Scientist: How does the starting antibody Fv sit on our target, an Asp23/Gls24 family envelope stress response protein from Mycoplasmatota?

Target: MTIQEIKTIFIDTLSATTGIVKLENPVLDIDIDKVSKDNEEKPLEDYISVTEMNGGYSFVIAVTLLEGVSAKFISSQLFKQLSLVLRKKKIKLINLTIIFKGVTK

Starting design: VH: EVQLVESGGGLVQPGGSLKLSCAASGFTVGNPQINWVRQAPGKGLEWVARINAKLKASDTYYADSVKDRFTISRDDSKNTAYLQMNNLKTEDTAVYYCARGRSPGGNSFDYWGQGTLVTVSS VL: QTVVTQEPSLTVSPGGTVTLTCGSSTGAVTTSNYANWVQQKPGQAPRGLIGSRNTRVSGTPARFSGSLLGGKAALTLSGVQPEDEAEYYCLLRYSGVWVFGGGTKLTVL

Predicted complex (target, then binder):
């Protein structure tokens, strides 16, 4: 199974999670200070950091939550759901790091 | 099996309105981007509008030729995307296709519907 | 106004090789334009072939390949079959919007 296929599974799980409004770029906000002529939208897959380690995979993402949603609850639910989905594909989830960029109404 | 089925086309007078539907099956309509593309009789393809995935805040984009007249939307409970077309002009006469795609870094127009004909004529 | 330019028509013999090009009025085509290629046969809905410059859609025959070549997006058909006779559209992305080229009619003789 390729890295892109793993990212697709991840995106599907995120999309099904109530309370997550947007997937953000975890690396930076450099484009905040930079006026870009292209105003280019990056693919969702580029926002998912994947590292293979210790016989499994670790993920880093950044999200915007719906107002009133518990970050702790979302973290627990995502980890559980991703672990189940990936285990059916014989893939071990080692770690999930979630950066909370903000909330929206 | 992935399918997209357009409906809602028909004959309308200039200045009229129509709402097109794009019913999705075999995938969740909020996961990919959904595009509308049109083809005037005997002409090439013209991109019309896009709605981004839910994880991209469902942001919408429009061609200049339809901006402020057309609105793309999605109803997740019906697994359907829509194109509301207002103030129609004769130059809007075309077959309207919906197409899905992941993101611009993937296959952005991988599956297409059969199209629905919109005729704008006095 | 951005214009995407394709050859209006090309002819190739069965088993031959042909390359279709897709140019941009704004300058060289880059990976940031996310070139896609779409096939349309007479009386049919369009069919996706290639996305993101060089990624085949599921079911696209291996004889179709996409690339960037000389500042243009390129679609190369190697070992052309009679059923490849069709119109081929490219599209390029600019600041969130897509622009189609005029299409190339490929004739297989």
């Amino acid at each position: 199974m390729t890295i892109q296929e793993i990212k697709t599974i991840f995106i599907d799980t995120l999309s099904a999670t109530t309370g997550i409004v947007k997937l953000e770029n975890p690396v930076l906000d450099i484009d905040i200070d930079k006026v870009s002529k292209d105003n280019e939208e990056k693919p969702l897959e580029d926002y998912i950091s994947v590292t293979e380690m210790n016989g499994g995979y670790s993920f880093v993402i950044a999200v915007t939550l719906l107002e009133g949603v518990s970050a702790k609850f979302i973290s627990s639910q995502l980890f559980k759901q991703l672990s189940l989905v990936l285990r059916k594909k014989k893939i071990k989830l080692i770690n999930l790091t979630i950066i909370f960029k903000g909330v929206t109404k | 099996e992935v399918q997209l089925v357009e409906s809602g086309g028909g004959l309308v007078q200039p200045g009229g309105s129509l709402k097109l539907s794009c019913a999705a099956s075999g995938f969740t309509v909020g996961n990919p981007q959904i595009n509308w593309v049109r083809q005037a009789p005997g002409k090439g393809l013209e991109w019309v509008a896009r709605i981004n995935a839910k994880l991209k805040a469902s942001d919408t984009y429009y061609a200049d030729s339809v901006k402020d007249r057309f609105t793309i939307s999605r109803d997740d409970s019906k697994n359907t995307a829509y194109l509301q077309m207002n103030n129609l002009k004769t130059e809007d006469t075309a077959v309207y296709y919906c197409a899905r795609g992941r993101s611009p870094g993937g296959n952005s127009f991988d599956y297409w519907g059969q199209g629905t004909l919109v005729t704008v004529s006095s | 106004q951005t214009v995407v330019t394709q050859e209006p028509s090309l002819t190739v013999s069965p088993g031959g090789t042909v390359t279709l090009t897709c140019g941009s009025s704004t300058g060289a085509v880059t990976t940031s334009n996310y070139a896609n290629w779409v096939q349309q046969k007479p009386g049919q809905a369009p069919r996706g072939l290639i996305g993101s410059r060089n990624t085949r859609v599921s079911g696209t025959p291996a004889r179709f390949s996409g690339s960037l070549l000389g500042g243009k997006a390129a679609l190369t058909l190697s070992g052309v079959q009679p059923e490849d006779e069709a119109e081929y559209y490219c599209l390029l992305r600019y600041s969130g919007v897509w622009v189609f080229g005029g299409g190339t009619k490929l004739t297989v003789l």

Colleague: Numbering each chain sequentially, heavy L55 nestles against target I11, L14, S15 and L44. Heavy R50, heavy K56 and light R93 all form salt bridges with target E41. Heavy N31 hydrogen-bonds to target D12 and S15, while CDR-H3 reaches target E45. All structures and binding effects here are computed, not measured.

Scientist: Tell me if heavy R50E compromises binding.

Colleague: It doesn't; it greatly strengthens predicted binding and becomes the parent for the next round. This CDR-H2 position gives up its salt bridge to target E41, which gains a hydrogen bond from the light G96 backbone. Removing arginine may relieve crowding among positive side chains.

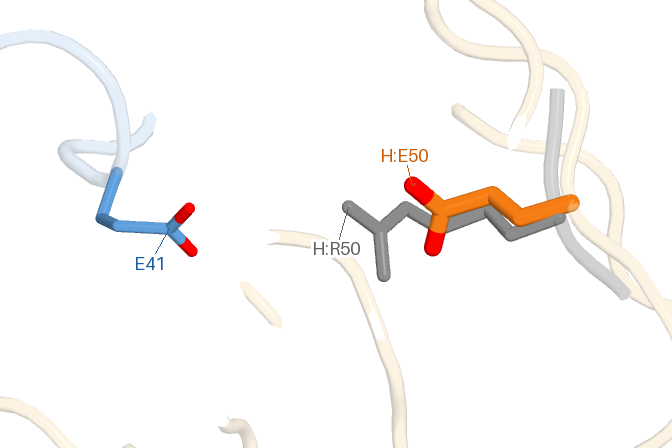
Heavy R50E near target E41, with the old side chain gray, the new orange and the target blue. Only one of the repeated predictions is pictured each time, with dashes for its possible hydrogen bonds; some don't hold up in repeat predictions, and the text doesn't count them.

Scientist: I'm tempted to drop light R93L. Would I miss a better binder?

Colleague: No, predicted binding declines sharply. Leucine in CDR-L3 cannot replace arginine's salt bridge to target E41, and the light G96 bond also disappears. Positive charge seems valuable here.

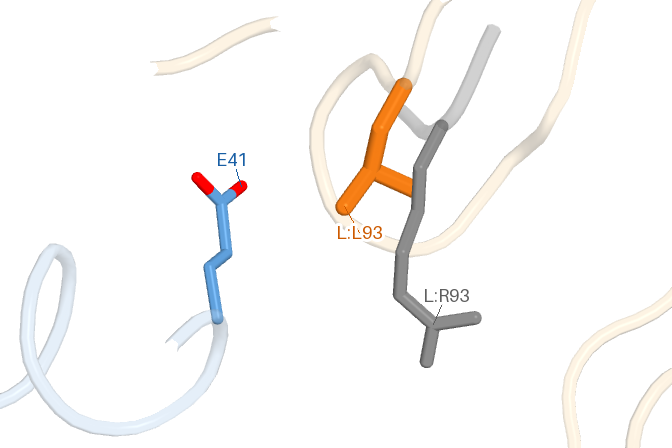
Light R93L beside target E41.

Scientist: Does heavy E50R + light Y34D make the antibody stick better?

Colleague: No, modelled binding is worse. Heavy R50 regains its salt bridge, but light position 34 in CDR-L1 stops packing against target E41, and the light G96 bond goes. Aspartate may be unwelcome beside glutamate, though either change could contribute.

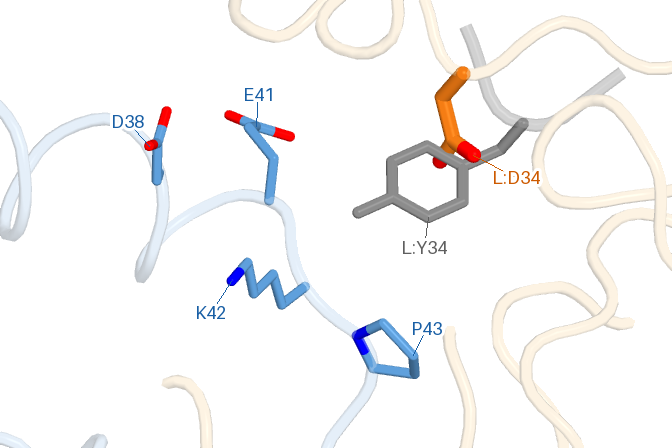
Light Y34D with target D38, E41, K42 and P43.

Scientist: Describe what heavy Q33N + E50R does to affinity.

Colleague: Predicted affinity falls. Heavy position 33 in CDR-H1 has no stable contact either way. Heavy R50, N52 and K56 all gain bonds to target E41, but heavy N31 loses its hydrogen bonds to target D12 and S15. The first round makes arginine the likelier cause.

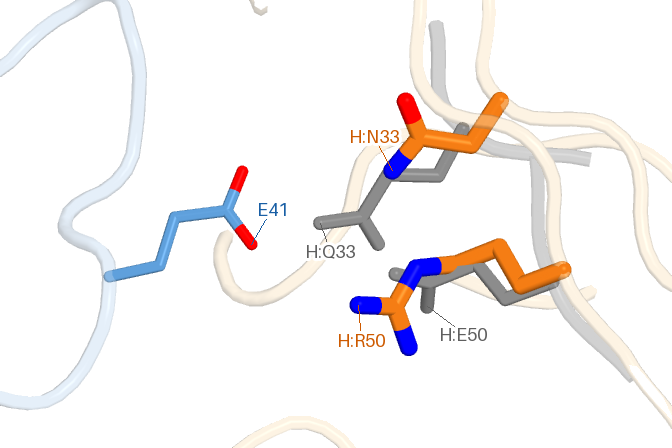
Heavy Q33N + E50R with target E41.

Scientist: Suppose someone swaps in heavy L55V. Is that an upgrade?

Colleague: No, a large predicted downgrade. The parent's CDR-H2 leucine rests against target L14, S15 and L44, with a backbone hydrogen bond to target L23. Valine may be too short for that largely hydrophobic patch, but its complex cannot be modelled reliably.

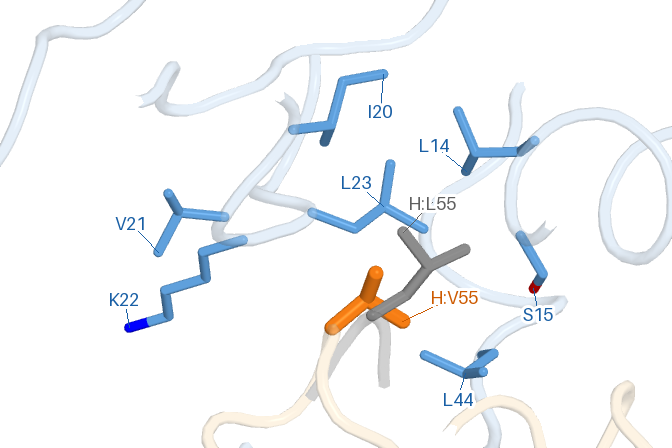
Heavy L55V among target L14, S15, L23 and L44.

Scientist: Tell me whether heavy P32F + D110S harms binding.

Colleague: It doesn't; predicted binding strengthens, and this becomes the parent. Neither position, in CDR-H1 and CDR-H3 respectively, holds the target before or after. Elsewhere, heavy A57 bonds backbone to backbone with target V21, heavy S103 bonds to target E45, and heavy P104 meets target I11, while heavy K56 releases target E40 and Y47. The loops may settle differently, but neither change can be credited alone.

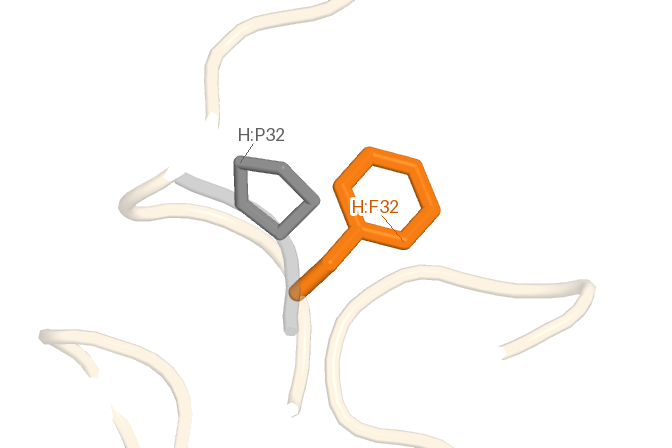
Heavy P32F, with no target residue close enough to draw.

Scientist: Would skipping heavy K56H mean missing a better binder?

Colleague: No, expected binding drops steeply. This CDR-H2 lysine hydrogen-bonds to the target K42 backbone and lies against target L44. Histidine yields no dependable pose; being shorter and mostly neutral, it probably cannot do both jobs.

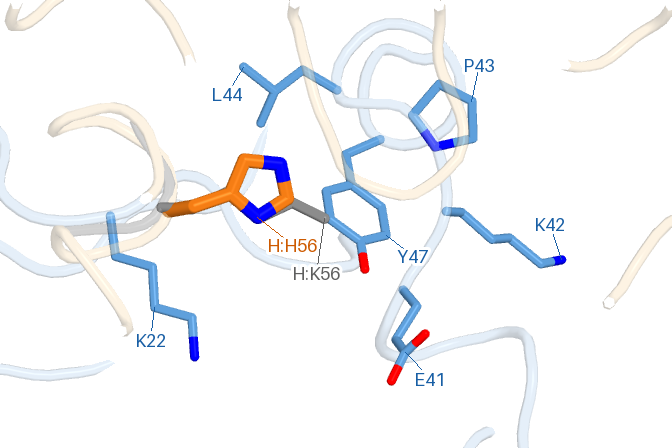
Heavy K56H near target E41, K42, L44 and Y47.

Scientist: Does heavy Q33N + N52R improve the antibody's grip?

Colleague: Yes, predicted binding improves, making this the parent. Heavy position 33 still has no lasting contact. Heavy N52 in CDR-H2 has none either, but arginine there forms a salt bridge with target E41 and bonds to the target E40 backbone. Heavy K56 also regains that backbone, and light Y34 bonds to target D38. Arginine's reach and charge plausibly help, although its effect is not isolated.

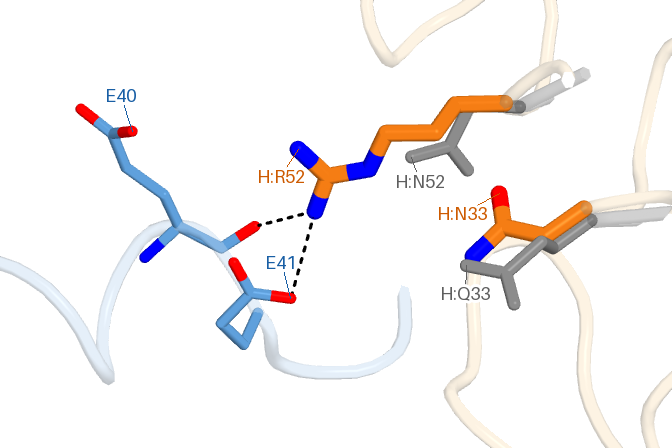
Heavy Q33N + N52R with target E40 and E41.

Scientist: How does affinity respond to heavy G105D + G106P?

Colleague: Predicted affinity falls a long way. Both CDR-H3 glycines only skim the target. Proline adds packing against target P43 and aspartate grazes target E45, but heavy P104 loses its target I11 contact and its backbone bond to target L44. Heavy N107 also loses a bond to target E41. The loop may need glycine's backbone freedom.

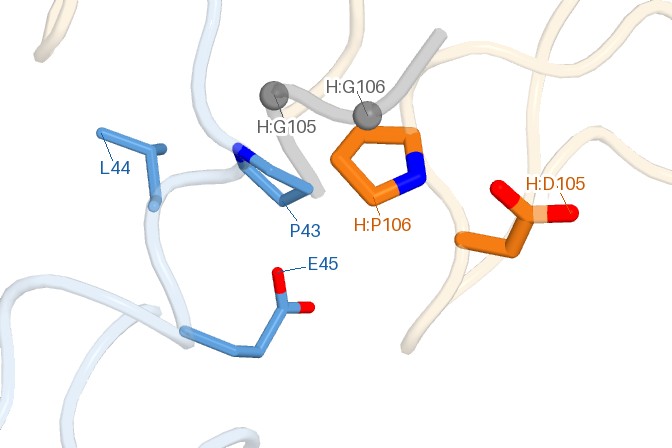
Heavy G105D + G106P near target P43, L44 and E45, with the parent overlaid on the new pose.

Scientist: Would heavy S103G be an upgrade?

Colleague: No, a major downgrade in predicted binding. This CDR-H3 serine only brushes target P43 and E45 in the parent, and glycine still brushes the latter. The contacts don't explain so large a loss.

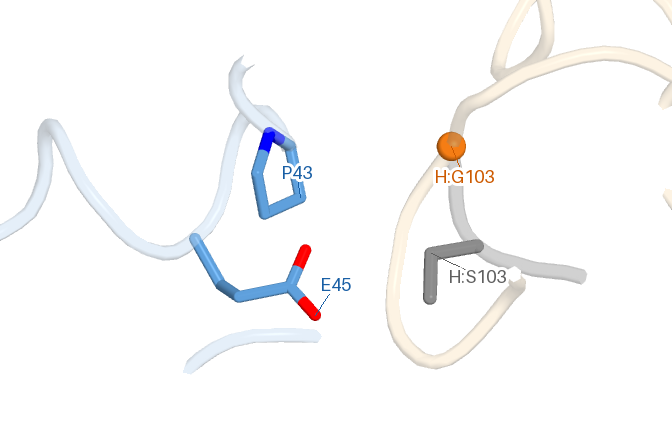
Heavy S103G beside target P43 and E45.

Scientist: Tell me if heavy L55K compromises binding.

Colleague: Yes, severely, in the predictions. Leucine's fit against target L14, S15 and L44 gives way to an uncertain placement. Burying a charge between those leucines is probably costly.

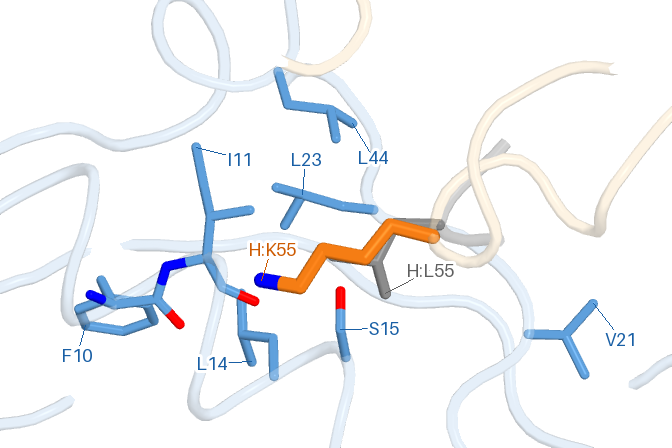
Heavy L55K overlaid on the parent's pose, near target I11, L14, L23 and L44.

Scientist: If I leave out heavy S103N + P104G, do I miss a better binder?

Colleague: No, computed binding is much weaker. Asparagine makes only glancing contacts, like serine, while glycine loses proline's packing against target I11 and L44 and its backbone bond to the latter. Heavy N107 and light Y34 lose hydrogen bonds too. Proline may both fill space and brace CDR-H3, though either change could matter.

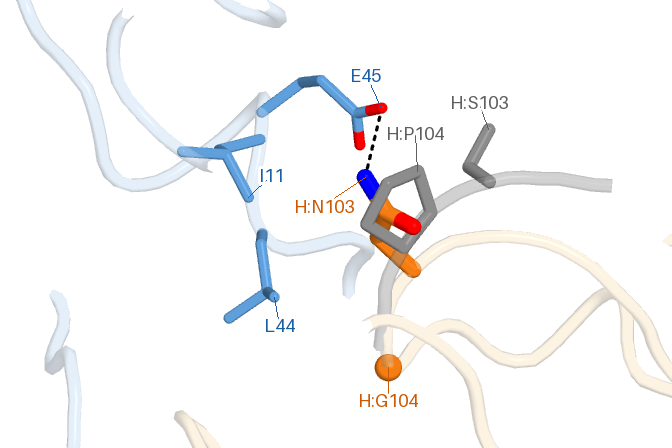
Heavy S103N + P104G near target I11, L44 and E45, with the parent overlaid on the new pose.

Scientist: Does heavy G105R + light R93N make it hold more tightly?

Colleague: No, predicted binding is far worse, with no trustworthy pose. In the parent, heavy G105 lies lightly along target E41 to L44, where arginine may not fit. Asparagine also lacks the charge for light R93's salt bridge to target E41. Their shares of the loss are unclear.

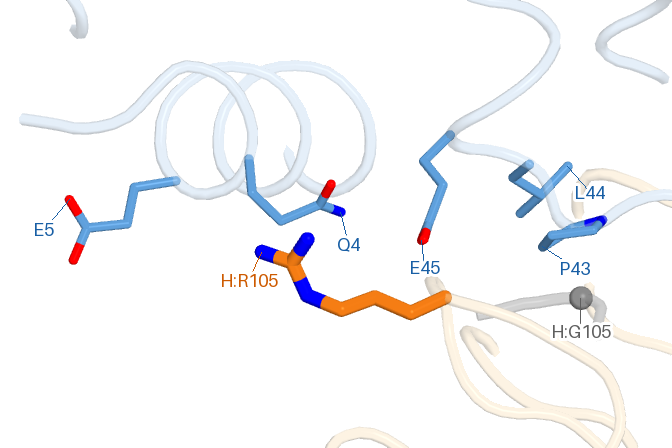
Heavy G105R overlaid on the parent's pose, near target P43, L44 and E45.

Scientist: Describe the effect of heavy L55D + G105Q on affinity.

Colleague: Predicted affinity plunges, and the binding geometry is unresolved. Aspartate would put charge where leucine meets target L14 and L44, and glutamine would add bulk where glycine skirts target P43. Either could be disruptive.

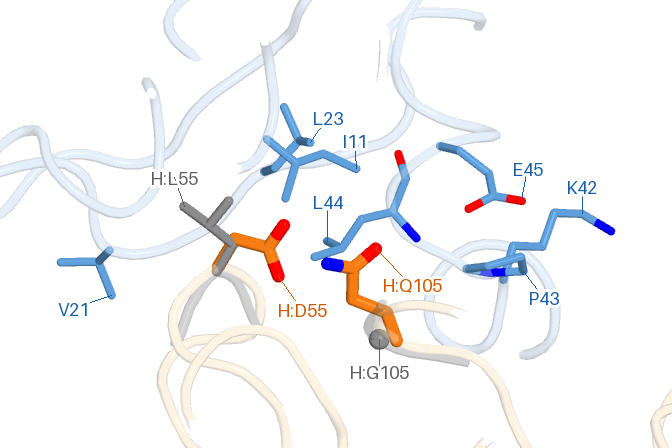
Heavy L55D + G105Q overlaid on the parent's pose, near target I11, L23, P43 and L44.

Scientist: Suppose heavy L55I goes in. Is that a step up?

Colleague: No, a big predicted step down, without a reliable pose. Isoleucine matches leucine's size and hydrophobicity but, like valine, branches next to the backbone. That may spoil the fit against target L14, S15 and L44, or the backbone bond to target L23.

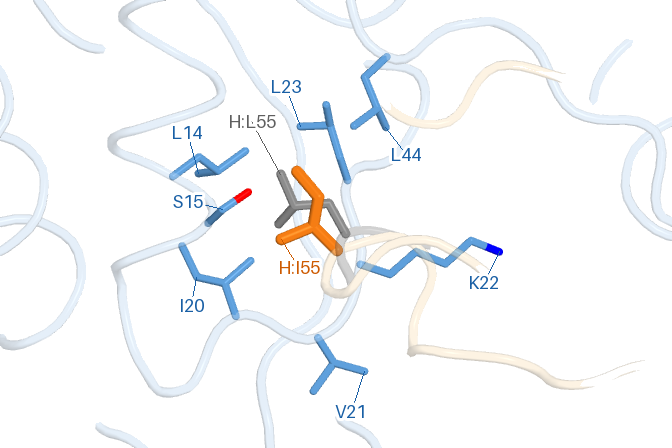
Heavy L55I among target L14, S15, L23 and L44.

Scientist: Which design comes out best overall?

Colleague: The one carrying heavy P32F + Q33N + R50E + N52R + D110S, predicted to bind far better than the start, with a confidently modelled interface.

Final design: VH: EVQLVESGGGLVQPGGSLKLSCAASGFTVGNFNINWVRQAPGKGLEWVAEIRAKLKASDTYYADSVKDRFTISRDDSKNTAYLQMNNLKTEDTAVYYCARGRSPGGNSFSYWGQGTLVTVSS VL: QTVVTQEPSLTVSPGGTVTLTCGSSTGAVTTSNYANWVQQKPGQAPRGLIGSRNTRVSGTPARFSGSLLGGKAALTLSGVQPEDEAEYYCLLRYSGVWVFGGGTKLTVL

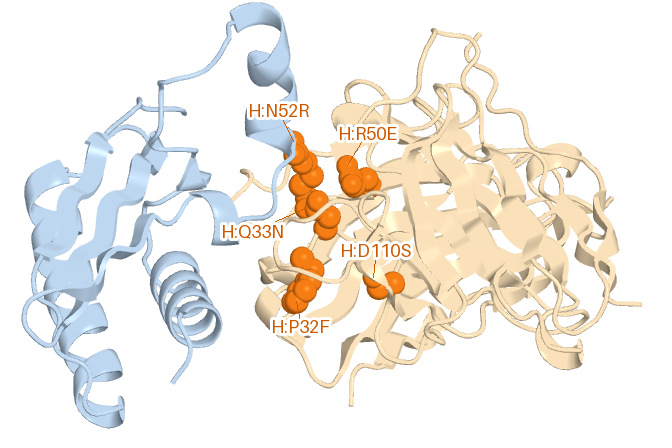
The final complex, with the target pale blue, the binder pale orange and side chains differing from the start as orange spheres.

Scientist: What does this target want from a binder?

Colleague: The predictions favor leucine at heavy 55 and proline at heavy 104 against the patch around target I11, L14 and L44, with backbone bonds to target V21, L23 and L44. Around target E40 to K42, they favor long, positive side chains at heavy 52, heavy 56 and light 93, supported by heavy N107 and light Y34. Placement matters, since glutamate is preferred to arginine at heavy 50.

They also favor keeping serine at heavy 103 and glycines at heavy 105 and 106, though the glycines and heavy P104 are only varied in paired changes. They disfavor charge or branching near the backbone at heavy 55, histidine at heavy 56, and removing the charge at light 93.